Side-chain substitutions in a minibinder against a Chitinophagaceae plasmid stabilization protein

The binder covered a largely nonpolar patch, dotted with charged residues, formed by two helices, a strand and a short loop of a plasmid stabilization system protein from Chitinophagaceae. The binder itself was a 67-residue, two-helix design. Every structure and binding outcome described here was computed, not measured.

Target: MQYKIEIRPLAAMEIIEAYDWYQEQKSGLGAEFLAELDQFYDTLYRNPQTYSYYDKPVRQGKVNRFPYTVAYEIFDTTIVIYSVFMYRQNPDKKRIK

Starting binder: QKEAIKSIIKKIRKALKNVKKILEKIIKVQKKGGKDSRKKLRKLYKKLNEAFEYFIKLVRELMKFMA

Predicted complex (target, then binder):
């Protein structure tokens, strides 16, 4: 079975904001963040049901080393990434009505 | 030498700028709305995913050189 991952605009924006922030902290740290996110993608490709439901049918898993959570849903062979947000707070989601 | 790394870094910066530009277009279409917005958003979502995958691929290539 071959899965396809689609990213929603919110999630893409959140990843880019995290990347920019980590690069400002230390050169190369943003690339490390994206490498861990890429590993998360590989896990989803192998078994998209790896992570538990947060709020059915939405699943949620943590990115290694970084305090970010990925929220996603499985639609047949398509995995849709809804958001990538910092674990300890959701200020951007509260501000988006 | 380090010419490959410099080339990839330049491509990453360009790819990131492109992703940001597509996101800005999506936000504008969402705010404007209208009857054509669903068709426009479908095209932009496709472009976003292609651009984002390319950006991630470049970062992956850079990490191989830094390993």
């Amino acid at each position: 079975m071959q899965y396809k991952i689609e990213i929603r605009p919110l999630a893409a924006m959140e990843i880019i904001e995290a990347y920019d922030w980590y690069q400002e902290q230390k050169s190369g740290l943003g690339a490390e963040f994206l490498a861990e996110l890429d590993q998360f993608y590989d896990t989803l490709y192998r078994n998209p049901q790896t992570y538990s439901y947060y709020d059915k049918p939405v699943r949620q898993g943590k990115v290694n080393r970084f305090p970010y959570t990925v929220a996603y849903e499985i639609f047949d062979t398509t995995i849709v990434i809804y958001s990538v947000f910092m674990y300890r707070q959701n200020p951007d989601k509260k501000r988006i009505k | 030498q380090k010419e490959a790394i410099k080339s990839i870094i330049k491509k990453i910066r360009k790819a990131l700028k492109n992703v940001k530009k597509i996101l800005e277009k999506i936000i504008k279409v969402q705010k404007k709305g209208g009857k054509d917005s669903r068709k426009k958003l479908r095209k932009l979502y496709k472009k976003l995913n292609e651009a984002f995958e390319y950006f991630i691929k470049l970062v992956r290539e850079l990490m191989k050189f830094m390993a």

Each step was compared with the template, the best design up to that point. Substitution positions always refer to the binder.

1. The first step changed F to W at position 52 and F to Y at 55, both in helix 2. F52 had contacted target I7, A12 and I15, and F55 target Y19 and L34. The variant was predicted to bind much more weakly. W52 kept its partners, but Y55 lost Y19, and binder K20 lost its salt bridge to target D20. The added bulk may have displaced helix 1.

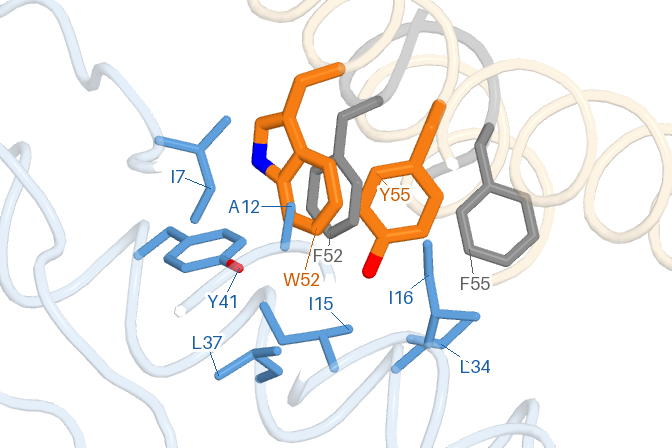
F to W at 52 and F to Y at 55 near target I7, A12, I15 and L34, with old side chains gray, new ones orange and target residues blue. In every panel, a dashed line is a polar contact in that particular model; the description keeps to bonds found in a majority of the models.

2. The same two nonpolar contact sites were changed again, F to Q at position 52 and F to L at 55. Predicted affinity was far lower, and no reliable binding arrangement emerged. Burying a polar amide against target I7 and I15 was a plausible cost.

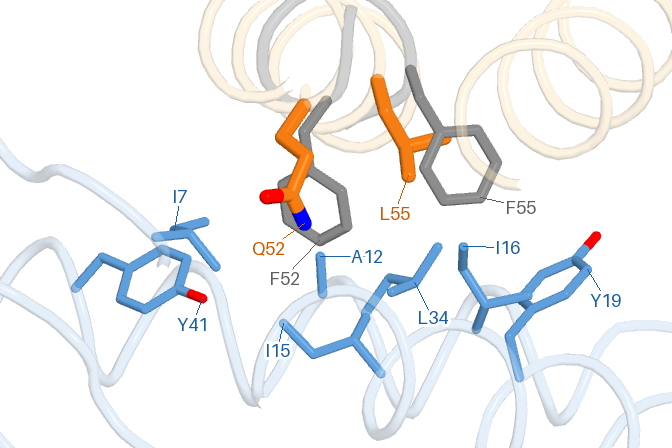
F to Q at 52 and F to L at 55, with target I7, I15, Y19 and L34.

3. Next came V to F at position 19, which had touched target I16, and N to F at 49, which had hydrogen-bonded to the backbone of target I7. The modelled interface deteriorated sharply, leaving the binder's placement uncertain. Phenylalanine's side chain cannot form that bond, and either ring may have crowded the site.

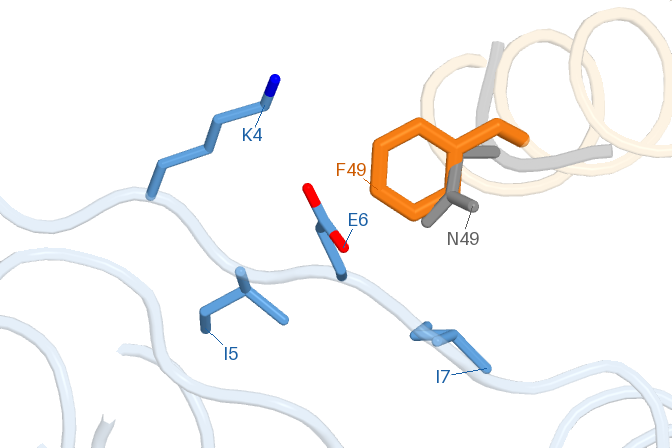
N to F at 49 beside target I5, E6 and I7.

4. This step combined L to F at position 16, against target I16 and Y19, with E to I at 53, which had grazed target I5. Predicted affinity was lower. F16 also reached target D20, whose salt bridge with binder K20 disappeared, while I53 made no lasting contact. The ring may have intruded on the charge pair.

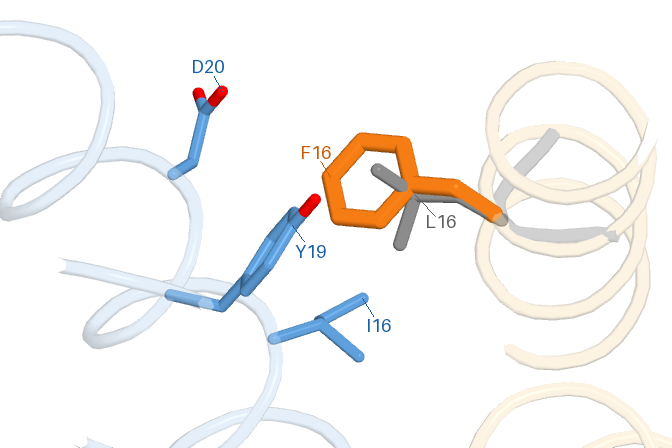
L to F at 16 with target I16, Y19 and D20.

5. The substitutions were K to W at position 20, Y to I at 45, L to Q at 48 and I to Y at 56. K20 had paired with target D20, Y45 had lain against target R8 and P9, L48 against P9 and A12, and I56 had brushed L34 and D38. Binding was predicted to be much weaker. W20 and Y56 found new partners, but the salt bridge was gone and I45 and Q48 made only glancing contact. Loosened packing around target P9 probably contributed.

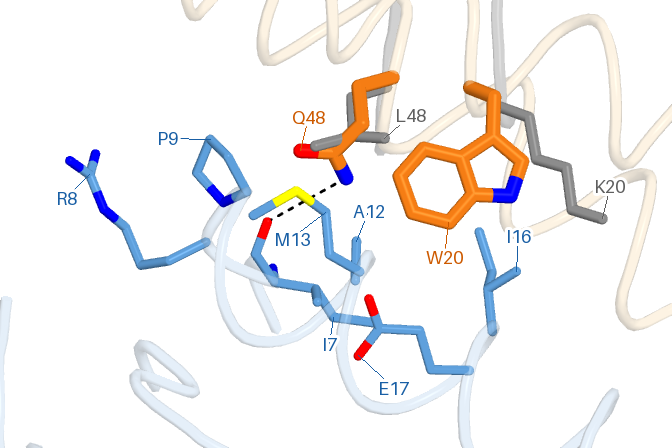
K to W at 20 and L to Q at 48, with target P9, A12, M13, I16 and E17.

6. The step paired K to D at position 28, off the interface, with I to M at 56, in marginal contact with target L34 and D38. The variant was predicted to bind more tightly and became the template. M56 settled against target D38 and Y41, while D28 stayed clear. Methionine's longer reach was the likelier explanation, although the charge reversal was not tested separately.

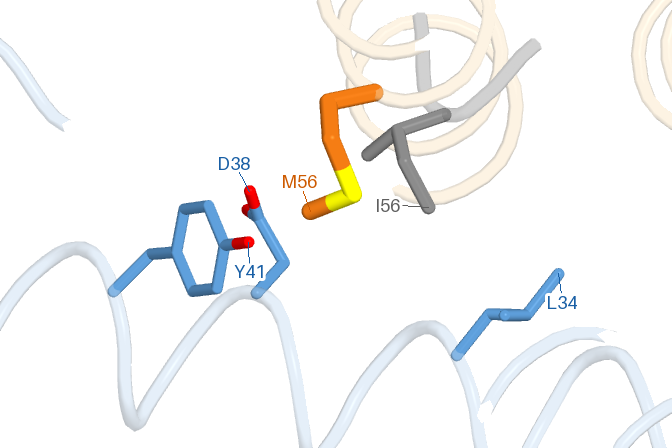
I to M at 56 with target L34, D38 and Y41.

7. Two aromatics were replaced: Y to N at position 45, beside target R8 and P9, and F to M at 52, over target I7, A12 and I15. The modelled interface improved, and both were carried forward. N45 only skimmed P9, but M52 added target I16 to its partners, and binder M56 shifted from target D38 to L37. A flexible chain may have fitted this hollow better than a ring.

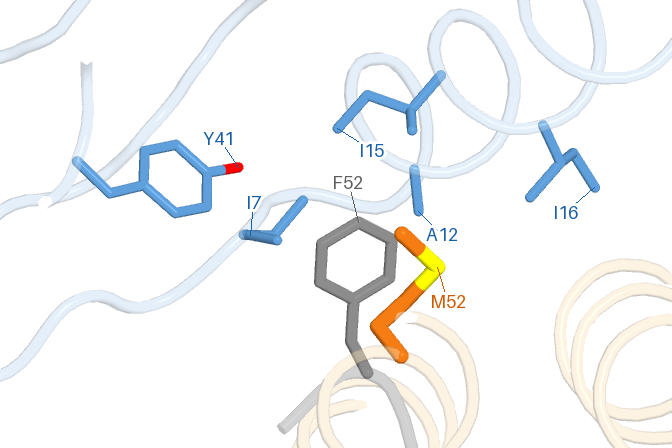
F to M at 52 among target I7, A12, I15 and I16.

8. The changes were V to I at position 19, L to H at 23, L to V at 48 and F to Y at 55. V19 had touched target I16, both leucines had covered target P9 and A12, and F55 had met Y19 and L34. Predicted affinity fell steeply, with no dependable model of the complex. Polar histidine and shorter valine may have spoiled the cover over P9 and A12.

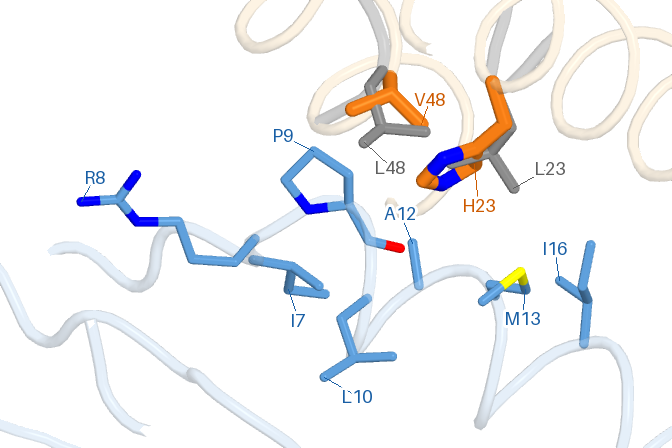
L to H at 23 and L to V at 48 near target P9, A12 and M13, with the variant overlaid on the template's pose.

9. This step made L to Q at position 23, against target P9, A12 and M13, and F to N at 55, against target Y19 and L34. The variant was predicted to bind far more weakly and could not be placed with confidence. Both amides probably suited their nonpolar surroundings poorly.

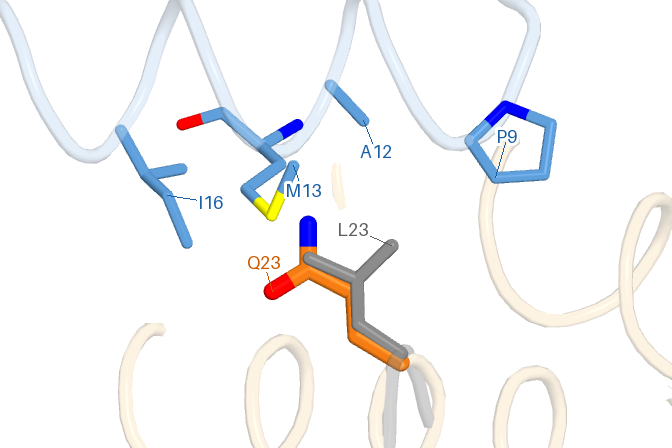
L to Q at 23 near target P9, A12 and M13, with the variant overlaid on the template's pose.

10. N to Q at position 49, which had touched target E6 and bonded to the I7 backbone, accompanied F to L at 55, beside target Y19 and L34. Predicted affinity was about the same, and the template stayed. Q49 preserved the hydrogen bond, and L55 kept only L34. Leucine's tolerance here pointed to Q52 as the main liability in step 2.

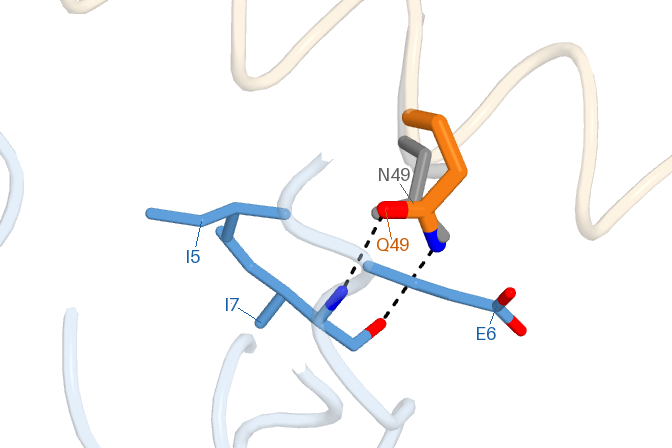
N to Q at 49 beside target I5, E6 and I7.

11. L to F at position 16, against target I16 and Y19, returned with R to Q at 60, which had formed a salt bridge with target D38. The modelled interface was essentially as good as before, and neither was kept. Q60 hydrogen-bonded to D38, and F16 again coincided with loss of the bridge to target D20. That loss alone therefore seemed insufficient to explain step 4.

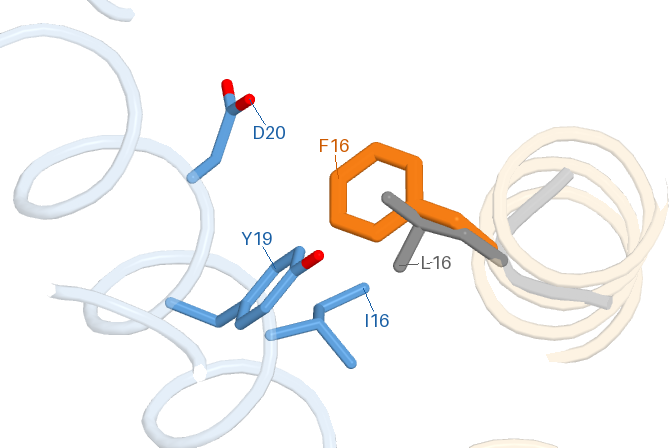
L to F at 16 beside target I16, Y19 and D20.

12. The substitutions were L to W at position 23, N to M at 49, M to L at 52 and E to I at 53. L23 had covered target P9, A12 and M13, N49 had bonded to the I7 backbone, M52 had filled the neighbouring hollow, and E53 had no stable partner. Predicted affinity was much lower. L52 kept its contacts and I53 gained none, but M49 lost the hydrogen bond, W23 lost A12, and binder I26 left target P9. The missing bond and oversized ring were the likely causes.

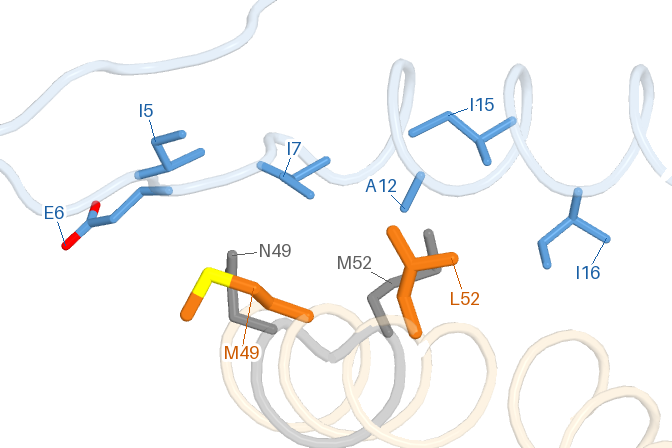
M to L at 52 and N to M at 49, with target E6, I7, A12 and I15.

13. Helix 2 received N to D at position 45, L to Y at 48, E to Q at 53 and R to Y at 60. N45 had skimmed target P9, L48 had contacted P9 and A12, E53 had been unengaged, and R60 had paired with target D38. The modelled interface deteriorated badly, and no trustworthy complex resulted. Tyrosine may have been too large at 48, though no single cause was isolated.

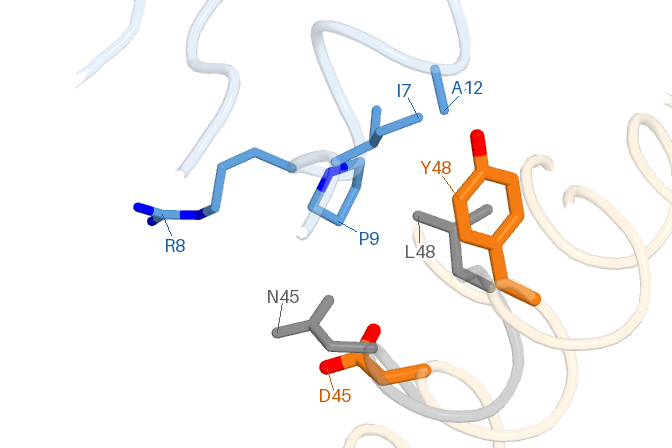
L to Y at 48 and N to D at 45, with target R8, P9 and A12.

14. This step made L to A at position 16, V to I at 19, F to L at 55 and M to K at 63. L16 had touched target I16 and Y19, V19 target I16, F55 target Y19 and L34, and M63 target A31 and E32. The variant was predicted to bind more tightly and became the template. A16, I19 and L55 retained target Y19, I16 and L34 respectively, while K63 lay against target A35 and formed a salt bridge with D38. That charge pair plausibly helped, but the substitutions were not separated.

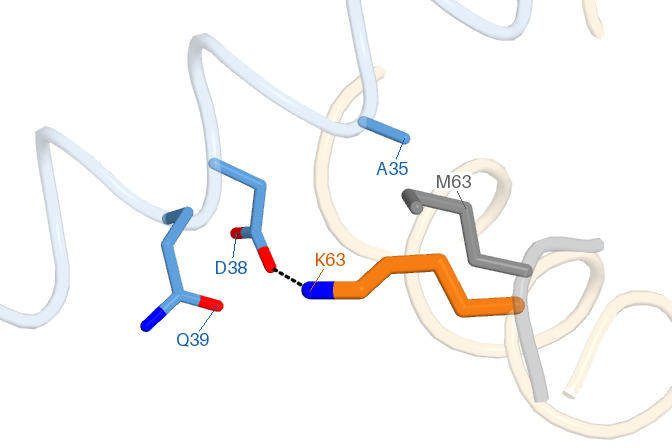
M to K at 63 with target A35, D38 and Q39, with the earlier binder overlaid on the new pose.

15. K to Q at positions 17 and 25 altered helix 1 residues without persistent target contacts. Predicted affinity was essentially unchanged, and the template was retained. Neither glutamine engaged the target, which probably explained the indifference.

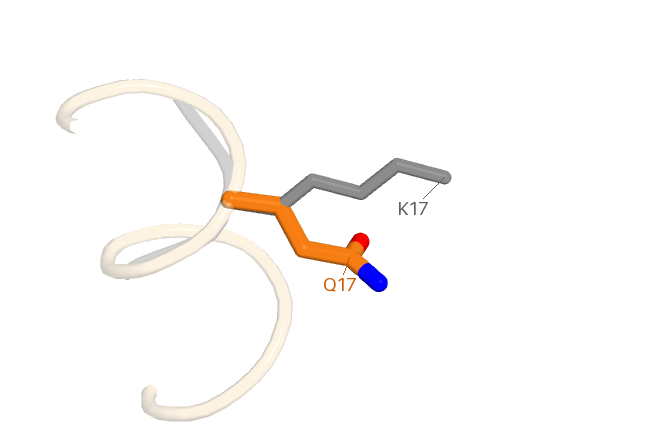
K to Q at 17, with no target residue near enough to draw.

16. I to A at position 27, away from the target, came with N to Q at 49, the partner of the target I7 backbone. The variant was predicted to bind about as well and was not adopted. A27 made no steady contact, while Q49 touched target E6 and kept the bond, suggesting again that either amide served.

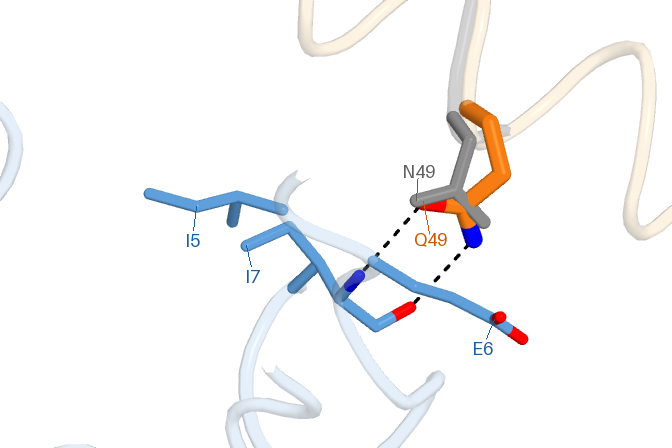
N to Q at 49 with target I5, E6 and I7.

The best design came from step 14 and combined the substitutions of steps 6, 7 and 14. Its interface was modelled with confidence, and its predicted affinity was far higher than at the start.

Final binder: QKEAIKSIIKKIRKAAKNIKKILEKIIDVQKKGGKDSRKKLRKLNKKLNEAMEYLMKLVRELKKFMA

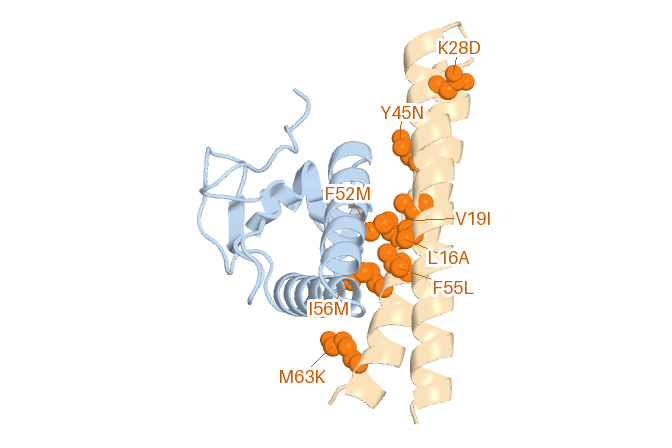
The final complex, with the target pale blue, the binder pale orange and side chains that differ from the start as orange spheres.

The predictions favored a core of medium-sized nonpolar side chains on the binder: leucines at 23 and 48 over target P9 and A12, methionine at 52 against I7, A12 and I15, and methionine at 56 by L37 and D38. Position 55 accepted leucine or phenylalanine against target L34, and position 19 valine or isoleucine against I16. At the rim, they favored an amide at 49 for the target I7 backbone and basic residues at 20, 60 and 63 for target D20 and D38, although losing the bridges at 20 and 60 was tolerated in one variant. They argued against polar residues or oversized rings in the core and against nonpolar residues at 49. Every variant that replaced binder L23 or L48 fared much worse, but always alongside other substitutions, so these preferences remain inferences.